Side-chain recognition at a TTHB210-like domain

The site on the TTHB210-like domain-containing protein from Thermus thermophilus posed a problem of mixed chemistry. Its strands and loops presented nonpolar side chains, charged groups and backbone hydrogen-bonding partners close together, and a 66-residue minibinder had to accommodate them all.

Target sequence: MNVSEALKGALPNFIPGLGTLYVDPSTLPEGPFLAYDRAGNLVKVVFMVPLKKLNESHKYVDIGTKTLRALGITRIDHVNLIPSGPHPGVSEPHYHIELVLVSVDQERKVLEGEPY

Starting binder: DLEVEIEASGNTLTVRIRLNPDQDDLASRTEKNFAELQKKDGRPFPYKLSAERDGEFLTIKLTALQ

Backbone model:
């Protein structure tokens, strides 16, 4: 499911620093979200974890494993952990946990911005 | 083959990833990139990040600073 379409354009289809996002609605809010560049190449897999989970001492085991296998993802270049505020689609403060498949420089280039 | 575990507890977000054997530089790239993001934020970034490889697992911790 395209996230921008699901939110009726409340977020742009391509989000600088994040890309074009797709998600299986049954995995919300955590994802995984699939982030594509403008050419349609997968750049990173993003999880979103609400900050309130820190108070609950919550643990996600094997999160996104089925998706990673289905996509044949066996290598990660780097991981971004970014605290983020509320935005359309996620109404509360959360973390982005991003498994990035391309180099640091390539990520910024093809997503046209810094990760957030 | 890649397995991801996320734990949110206290003031720390912990991510554990089971890696393929030949991904030795991932921890270093993750730490360097975090330092660059902190620098470009333009203000004190109230978190610290550590990344450590132990065997086939990479453990990344993001700890909120008060």
């Amino acid at each position: 499911m395209n996230v921008s379409e699901a939110l009726k354009g409340a977020l742009p289809n391509f989000i600088p620093g994040l890309g074009t996002l797709y998600v299986d609605p049954s995995t919300l809010p955590e994802g995984p979200f699939l982030a594509y560049d403008r050419a349609g190449n997968l750049v990173k897999v993003v999880f979103m974890v609400p900050l309130k989970k820190l108070n609950e001492s919550h643990k996600y085991v094997d999160i996104g494993t089925k998706t990673l296998r289905a996509l044949g993802i066996t290598r990660i270049d780097h991981v971004n952990l970014i605290p983020s505020g509320p935005h359309p689609g996620v109404s509360e403060p959360h973390y982005h946990i991003e498994l990035v498949l391309v180099s640091v420089d390539q990520e910024r280039k093809v997503l046209e911005g810094e990760p957030y | 083959d890649l397995e991801v575990e996320i734990e949110a507890s206290g003031n720390t977000l912990t991510v554990r990833i089971r890696l393929n054997p030949d991904q030795d530089d991932l921890a270093s790239r993750t730490e360097k990139n975090f330092a660059e993001l902190q620098k470009k934020d333009g203000r004190p970034f109230p978190y610290k990040l550590s990344a450590e490889r132990d065997g086939e697992f990479l453990t990344i911790k993001l700890t909120a600073l008060q």

At the outset, the binder's first strand paired with the backbone of the target loop around Tyr60 and Ile63, while its helix and other strands met the stretch from Ile76 to Pro83. Every structure and binding outcome here was predicted by computation, and none was measured. Each mutant was compared with the reference, the best design up to that point. Swaps always denote binder residues.

1. Leu26Val increased predicted affinity and became the reference. In the binder's helix, leucine had touched the target's Ile76 and His78, whereas valine touched Ile76 and Asp77. Binder Leu19 also replaced Leu2 against Ile76. The shorter side chain may have let this region settle more snugly.

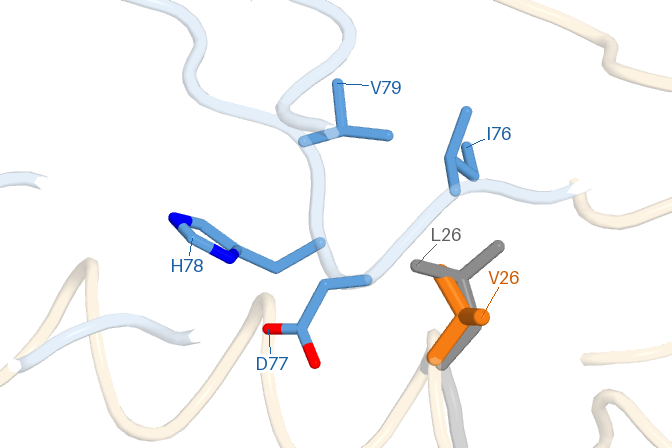
Leu26Val is shown with target Ile76, Asp77, His78 and Val79, the old side chain in gray, the new in orange and the target's residues in blue. Only one of the repeated predictions is pictured each time, with dashes for its possible hydrogen bonds; the text counts only contacts that most of the models share.

2. Glu3Arg had a positive predicted effect and was carried forward. The first-strand glutamate had placed a negative charge near the target's Asp62. Arginine formed a salt bridge there and reached Thr65. Turning repulsion into attraction probably outweighed its own proximity to the target's Arg69.

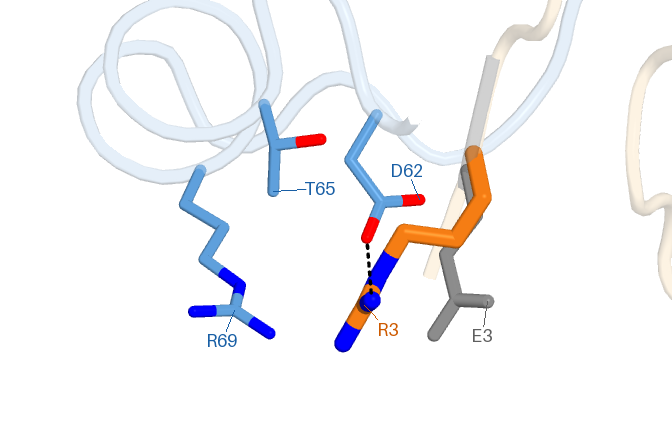
Glu3Arg is shown with target Asp62, Thr65 and Arg69.

3. Ile6Leu left predicted affinity about the same, and the reference stood. Like isoleucine, leucine lay against the target's Tyr60, Ile63 and Ile97 and kept the backbone hydrogen bond to Tyr60. It also reached Val49, but the pocket seemed to accept either isomer.

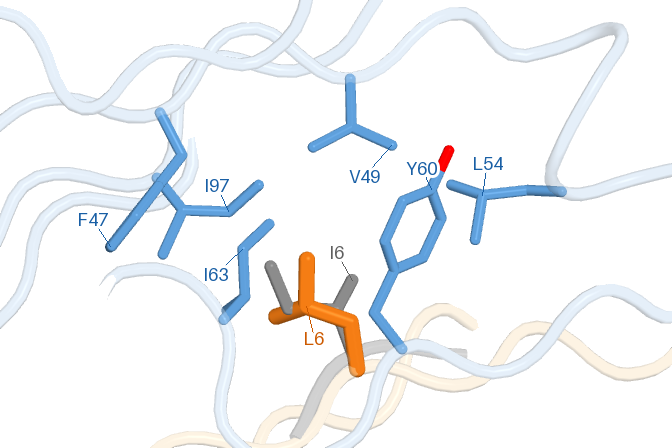
Ile6Leu is shown with target Val49, Tyr60, Ile63 and Ile97.

4. The predicted effect of Glu5Val was neutral, so it was not kept. This first-strand position traded a salt bridge with the target's Lys59 for nonpolar contact with Lys59 and Val61. The ion pair was either of little value or evenly compensated.

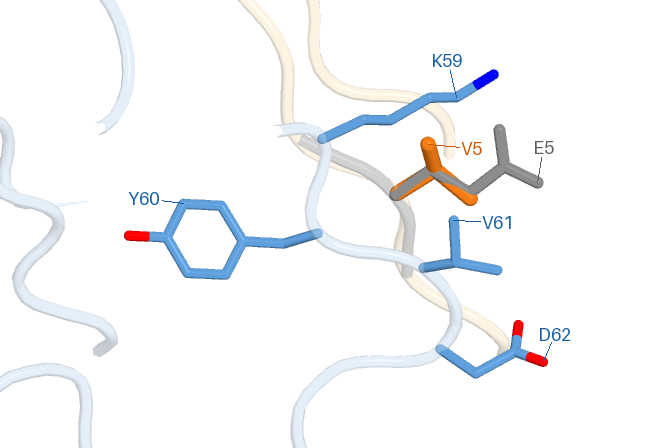
Glu5Val is shown with target Lys59 and Val61.

5. With Ile6Phe, Gln23Met and Ile60Leu together, predicted affinity decreased, and the mutant was dropped. Phenylalanine added contacts with the target's Phe47 and Val49, while Leu60 still met Val79 and Leu81. In a binder loop, methionine lost glutamine's hydrogen bonds to the backbone of target Thr74 and Ile76. That loss or crowding by the ring could have been responsible.

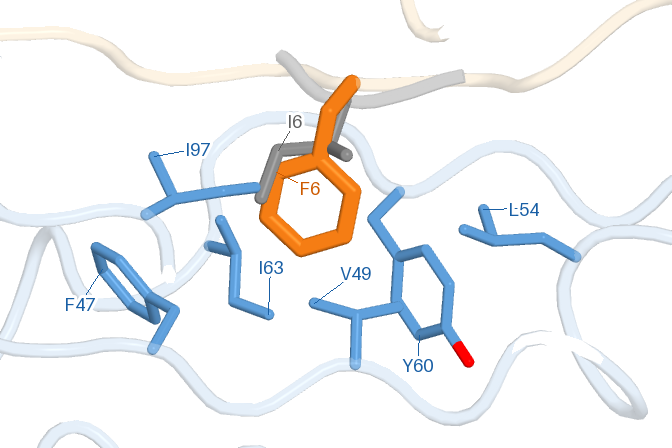
Ile6Phe is shown with target Phe47, Val49, Tyr60, Ile63 and Ile97.

6. Lys40Arg made no appreciable difference to predicted affinity and was not adopted here. From the binder's helix, both cations formed a salt bridge with the target's Glu114 and lay near its Arg108, so the charge balance was preserved.

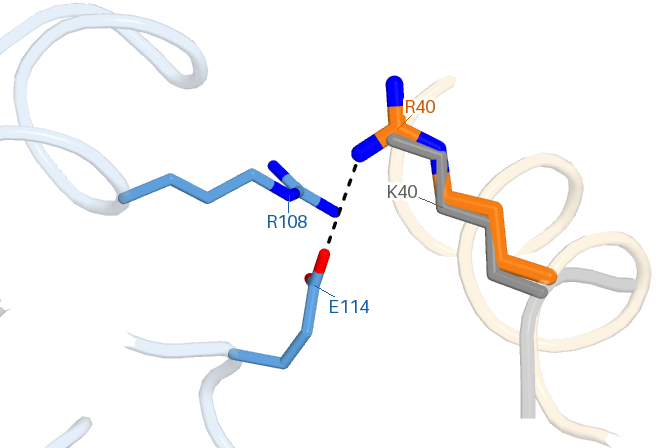
Lys40Arg is shown with target Arg108 and Glu114.

7. Glu7Arg was neutral in its predicted effect, leaving the reference in place. Arginine still rested against the target's Lys59 but gave up glutamate's salt bridge. Tolerance of a charge reversal suggested that this first-strand ion pair contributed little, perhaps because binder Glu5 remained beside the same lysine.

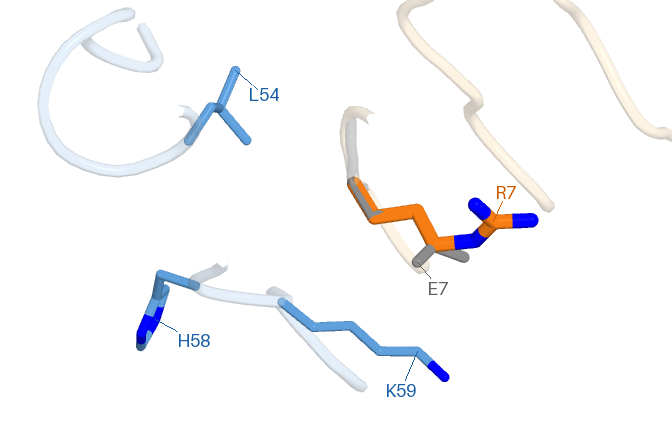
Glu7Arg is shown with target Leu54, His58 and Lys59.

8. Glu5Ser, Ile60Val and Lys61Tyr together left predicted affinity roughly unchanged and were set aside. Serine lost the salt bridge to the target's Lys59. On the binder's fourth strand, valine maintained contact with target Val79 and Leu81, and tyrosine only grazed Leu81, where lysine had had no steady partner.

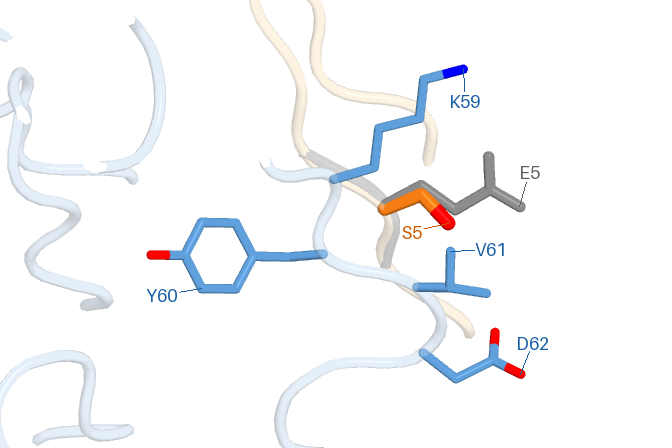
Glu5Ser is shown with target Lys59, Tyr60, Val61 and Asp62.

9. For Arg29Lys, predicted affinity held steady, and arginine was retained. Lysine at this helix position preserved the salt bridge to the target's Asp77 but not the hydrogen bond to its backbone, which therefore appeared dispensable.

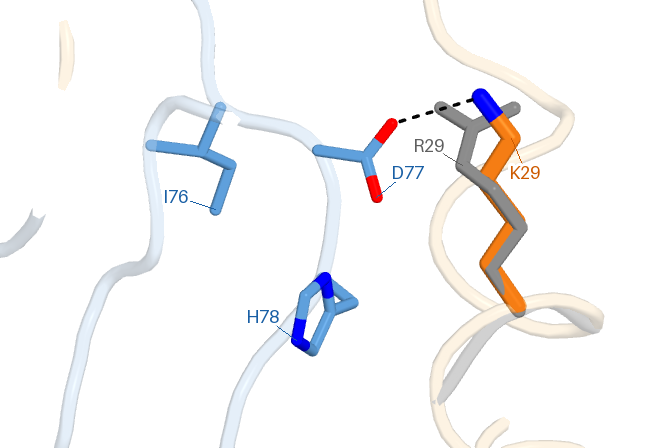
Arg29Lys is shown with target Ile76, Asp77 and His78.

10. Combining Asp1Asn, Ala8Ser and Arg29Leu had a negative predicted effect, and none was kept. The binder's terminus lost its salt bridge to target Arg69. Leucine touched the target's Asp77 but offered it no polar partner, while serine, like alanine, met Leu54. The lost polar interactions were plausible causes, though no swap was isolated.

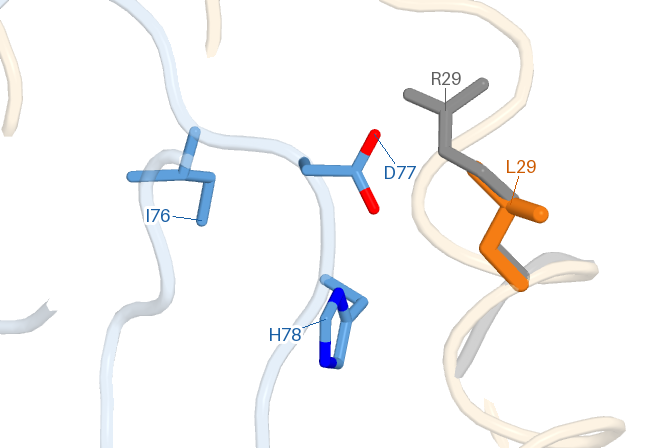
Arg29Leu is shown with target Ile76, Asp77 and His78.

11. Ile6Val, Leu13Val and Val26Lys together decreased predicted affinity sharply and were discarded. Val6 reached the target's Leu54 but lost side-chain contact with Tyr60 and Ile63, and Val13, on the second strand, fell short of Ile97. Lys26 exchanged contact with target Ile76 and Asp77 for a hydrogen bond to the Ile76 backbone. Nonpolar coverage thinned in several places, which probably added up.

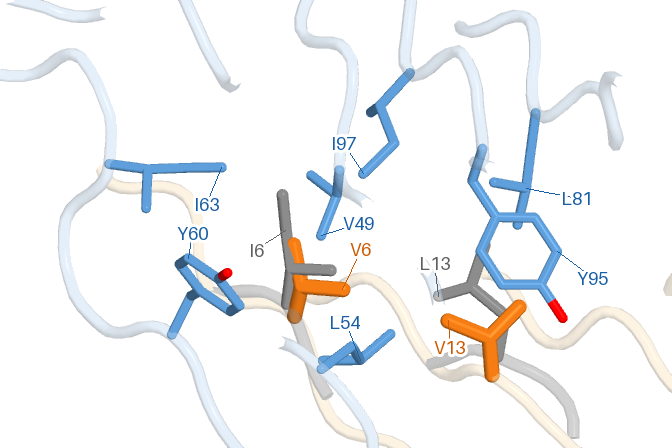
Ile6Val and Leu13Val are shown with target Leu54, Tyr60, Ile63, Leu81, Tyr95 and Ile97.

12. Leu62Lys decreased predicted affinity, so leucine stayed. Both residues reached from the fourth strand to the target's Leu81 and Tyr95, and lysine added a hydrogen bond to the tyrosine. That bond apparently did not repay the cost of bringing a charge onto a largely nonpolar surface.

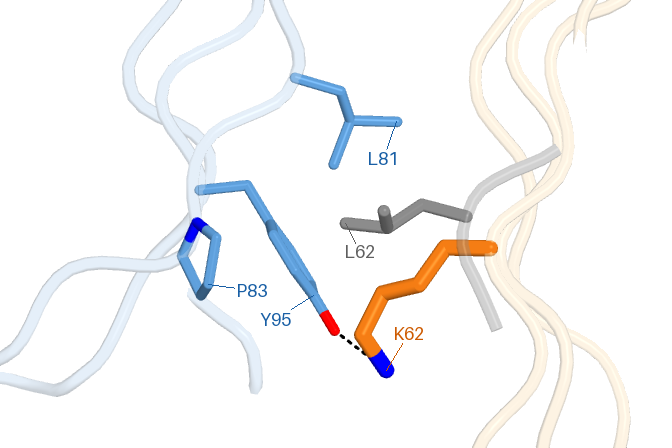
Leu62Lys is shown with target Leu81, Pro83 and Tyr95.

13. The predicted effect of Ile6Asn was negative, and the reference was unchanged. Asparagine kept the backbone pairing with the target's Tyr60 and gained a hydrogen bond to Tyr95, but lost Ile63. An amide gives up water to enter a hydrophobic pocket, which likely made it a poor substitute for isoleucine.

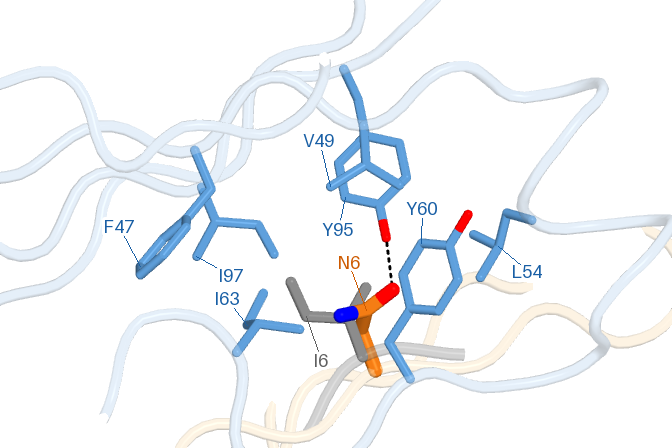
Ile6Asn is shown with target Tyr60, Ile63, Tyr95 and Ile97.

14. With Leu62Asp, predicted affinity decreased, and the swap was rejected. Aspartate hydrogen-bonded to the target's Tyr95 but lacked leucine's contact with Leu81. Since charges of both signs had fared worse here, hydrophobic character seemed to matter more than a bond to the tyrosine.

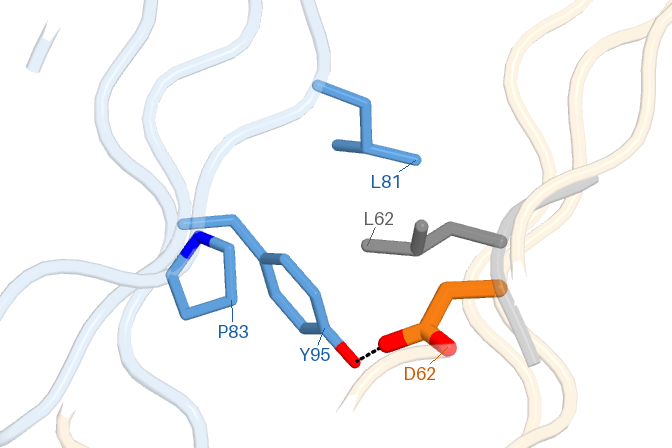
Leu62Asp is shown with target Leu81, Pro83 and Tyr95.

15. Arg29Asn produced no clear change in predicted affinity and was not taken up. Asparagine replaced the salt bridge with a hydrogen bond to the side chain of target Asp77 and kept the bond to its backbone. A polar donor appeared sufficient, even without charge.

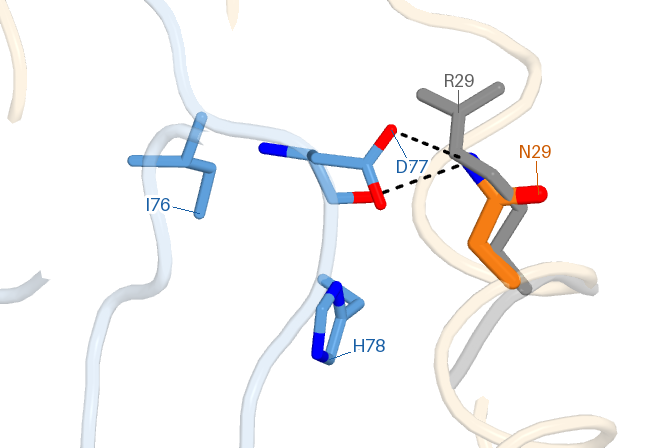
Arg29Asn is shown with target Ile76, Asp77 and His78.

16. Glu5Ser, Ala8Leu and Phe45Ser had a neutral predicted effect as a group, and the reference stood. Ser5 again lacked the salt bridge to target Lys59, and Leu8 met Leu54 as alanine had. In a binder loop, Ser45 abandoned phenylalanine's contacts with target Pro83 and Tyr116. These losses were either minor or offset.

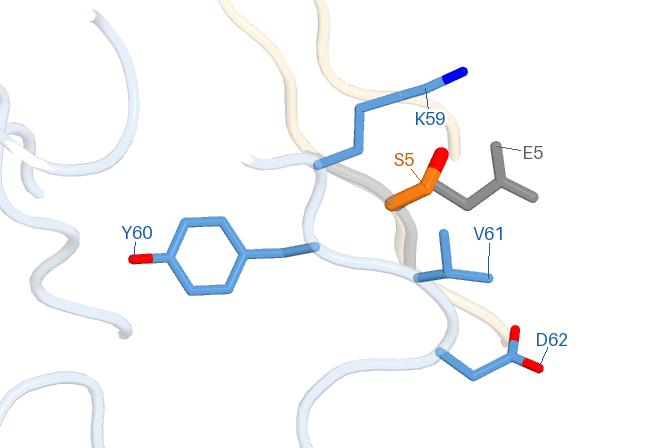
Glu5Ser is shown with target Lys59, Tyr60, Val61 and Asp62.

17. Ala8Lys, Lys40Arg and Phe45Leu together increased predicted affinity, and all entered the reference. Where alanine had touched only the target's Leu54, lysine extended from the first strand to Leu51 as well and hydrogen-bonded to Asn55. Arg40 and Leu45 kept their predecessors' partners. The new contacts made Lys8 a plausible contributor, but it was never tested alone.

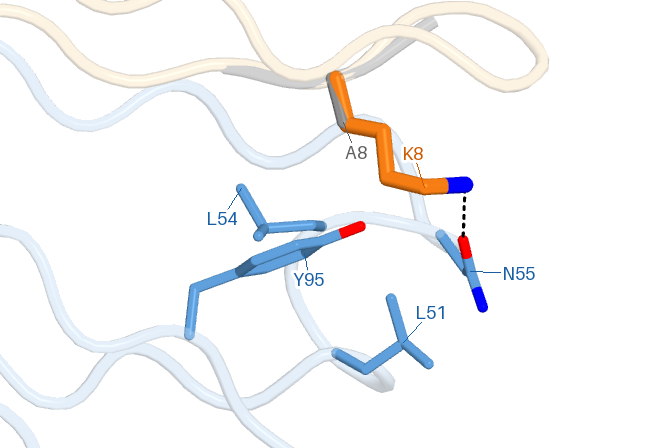
Ala8Lys is shown with target Leu51, Leu54 and Asn55.

18. Glu31Ala had a negative predicted effect and was not kept. Neither residue at this helix position made steady contact with the target, so direct contacts did not explain the result. Any influence was presumably indirect: among other shifts, binder Lys8 lost its bond to target Asn55, and binder Leu37 parted from Glu114 and Pro115.

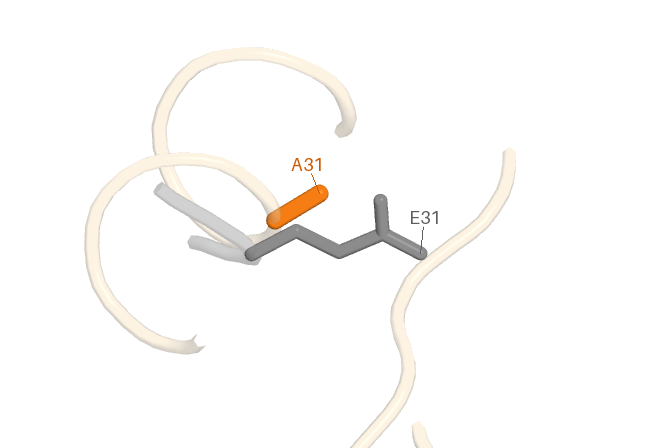
Glu31Ala is shown with no target residue near enough to be drawn.

19. Predicted affinity decreased with Leu13Ile, and leucine remained. Isoleucine kept contact with the target's Tyr95 and added Leu81, but binder Leu49 lost Leu81, Leu45 lost target Pro83, and Arg3 lay less closely against target Asp62. Branching next to the backbone may have disturbed the surrounding fit.

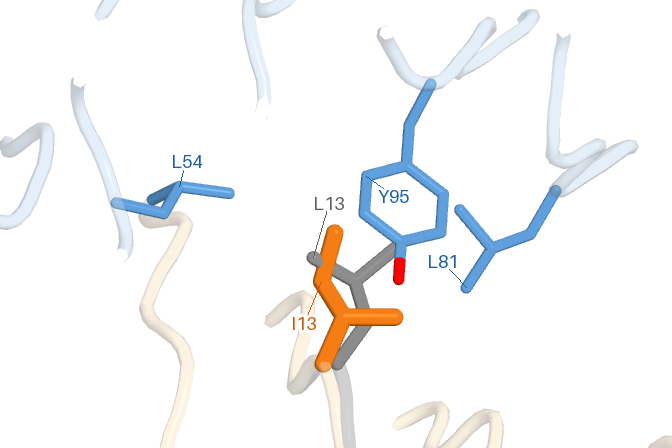
Leu13Ile is shown with target Leu54, Leu81 and Tyr95.

The best design overall was mutant 17, which carried Glu3Arg, Ala8Lys, Leu26Val, Lys40Arg and Phe45Leu. Its predicted affinity was far higher than that of the starting binder, and its interface was modelled with confidence.

Final binder: DLRVEIEKSGNTLTVRIRLNPDQDDVASRTEKNFAELQKRDGRPLPYKLSAERDGEFLTIKLTALQ

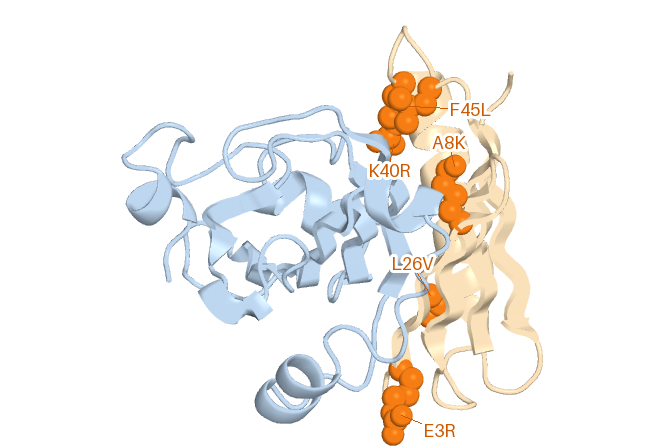
The whole final complex is shown with the target in pale blue, the binder in pale orange and the side chains that differ from the start as orange spheres.

The predictions favored a binder that paired its first strand with the target's backbone at Tyr60, Asp62 and Ile63 and covered the adjoining nonpolar surface with aliphatic side chains. This meant isoleucine or leucine at binder position 6, against target Tyr60, Ile63 and Ile97; leucine at 13 and 62, near Tyr95 and Leu81; and a compact valine at 26, beside Ile76.

Around that core, the predictions favored arginine at binder position 3, facing target Asp62, and accepted charged or neutral donors at 29, facing Asp77, and either lysine or arginine at 40, facing Glu114. Lysine at 8 was supported only in combination, and the salt bridges from 5 and 7 to target Lys59 were individually dispensable. The swaps to avoid, by these predictions, were asparagine at 6 and either charge at 62, despite their new hydrogen bonds, along with isoleucine at 13 and alanine in place of Glu31.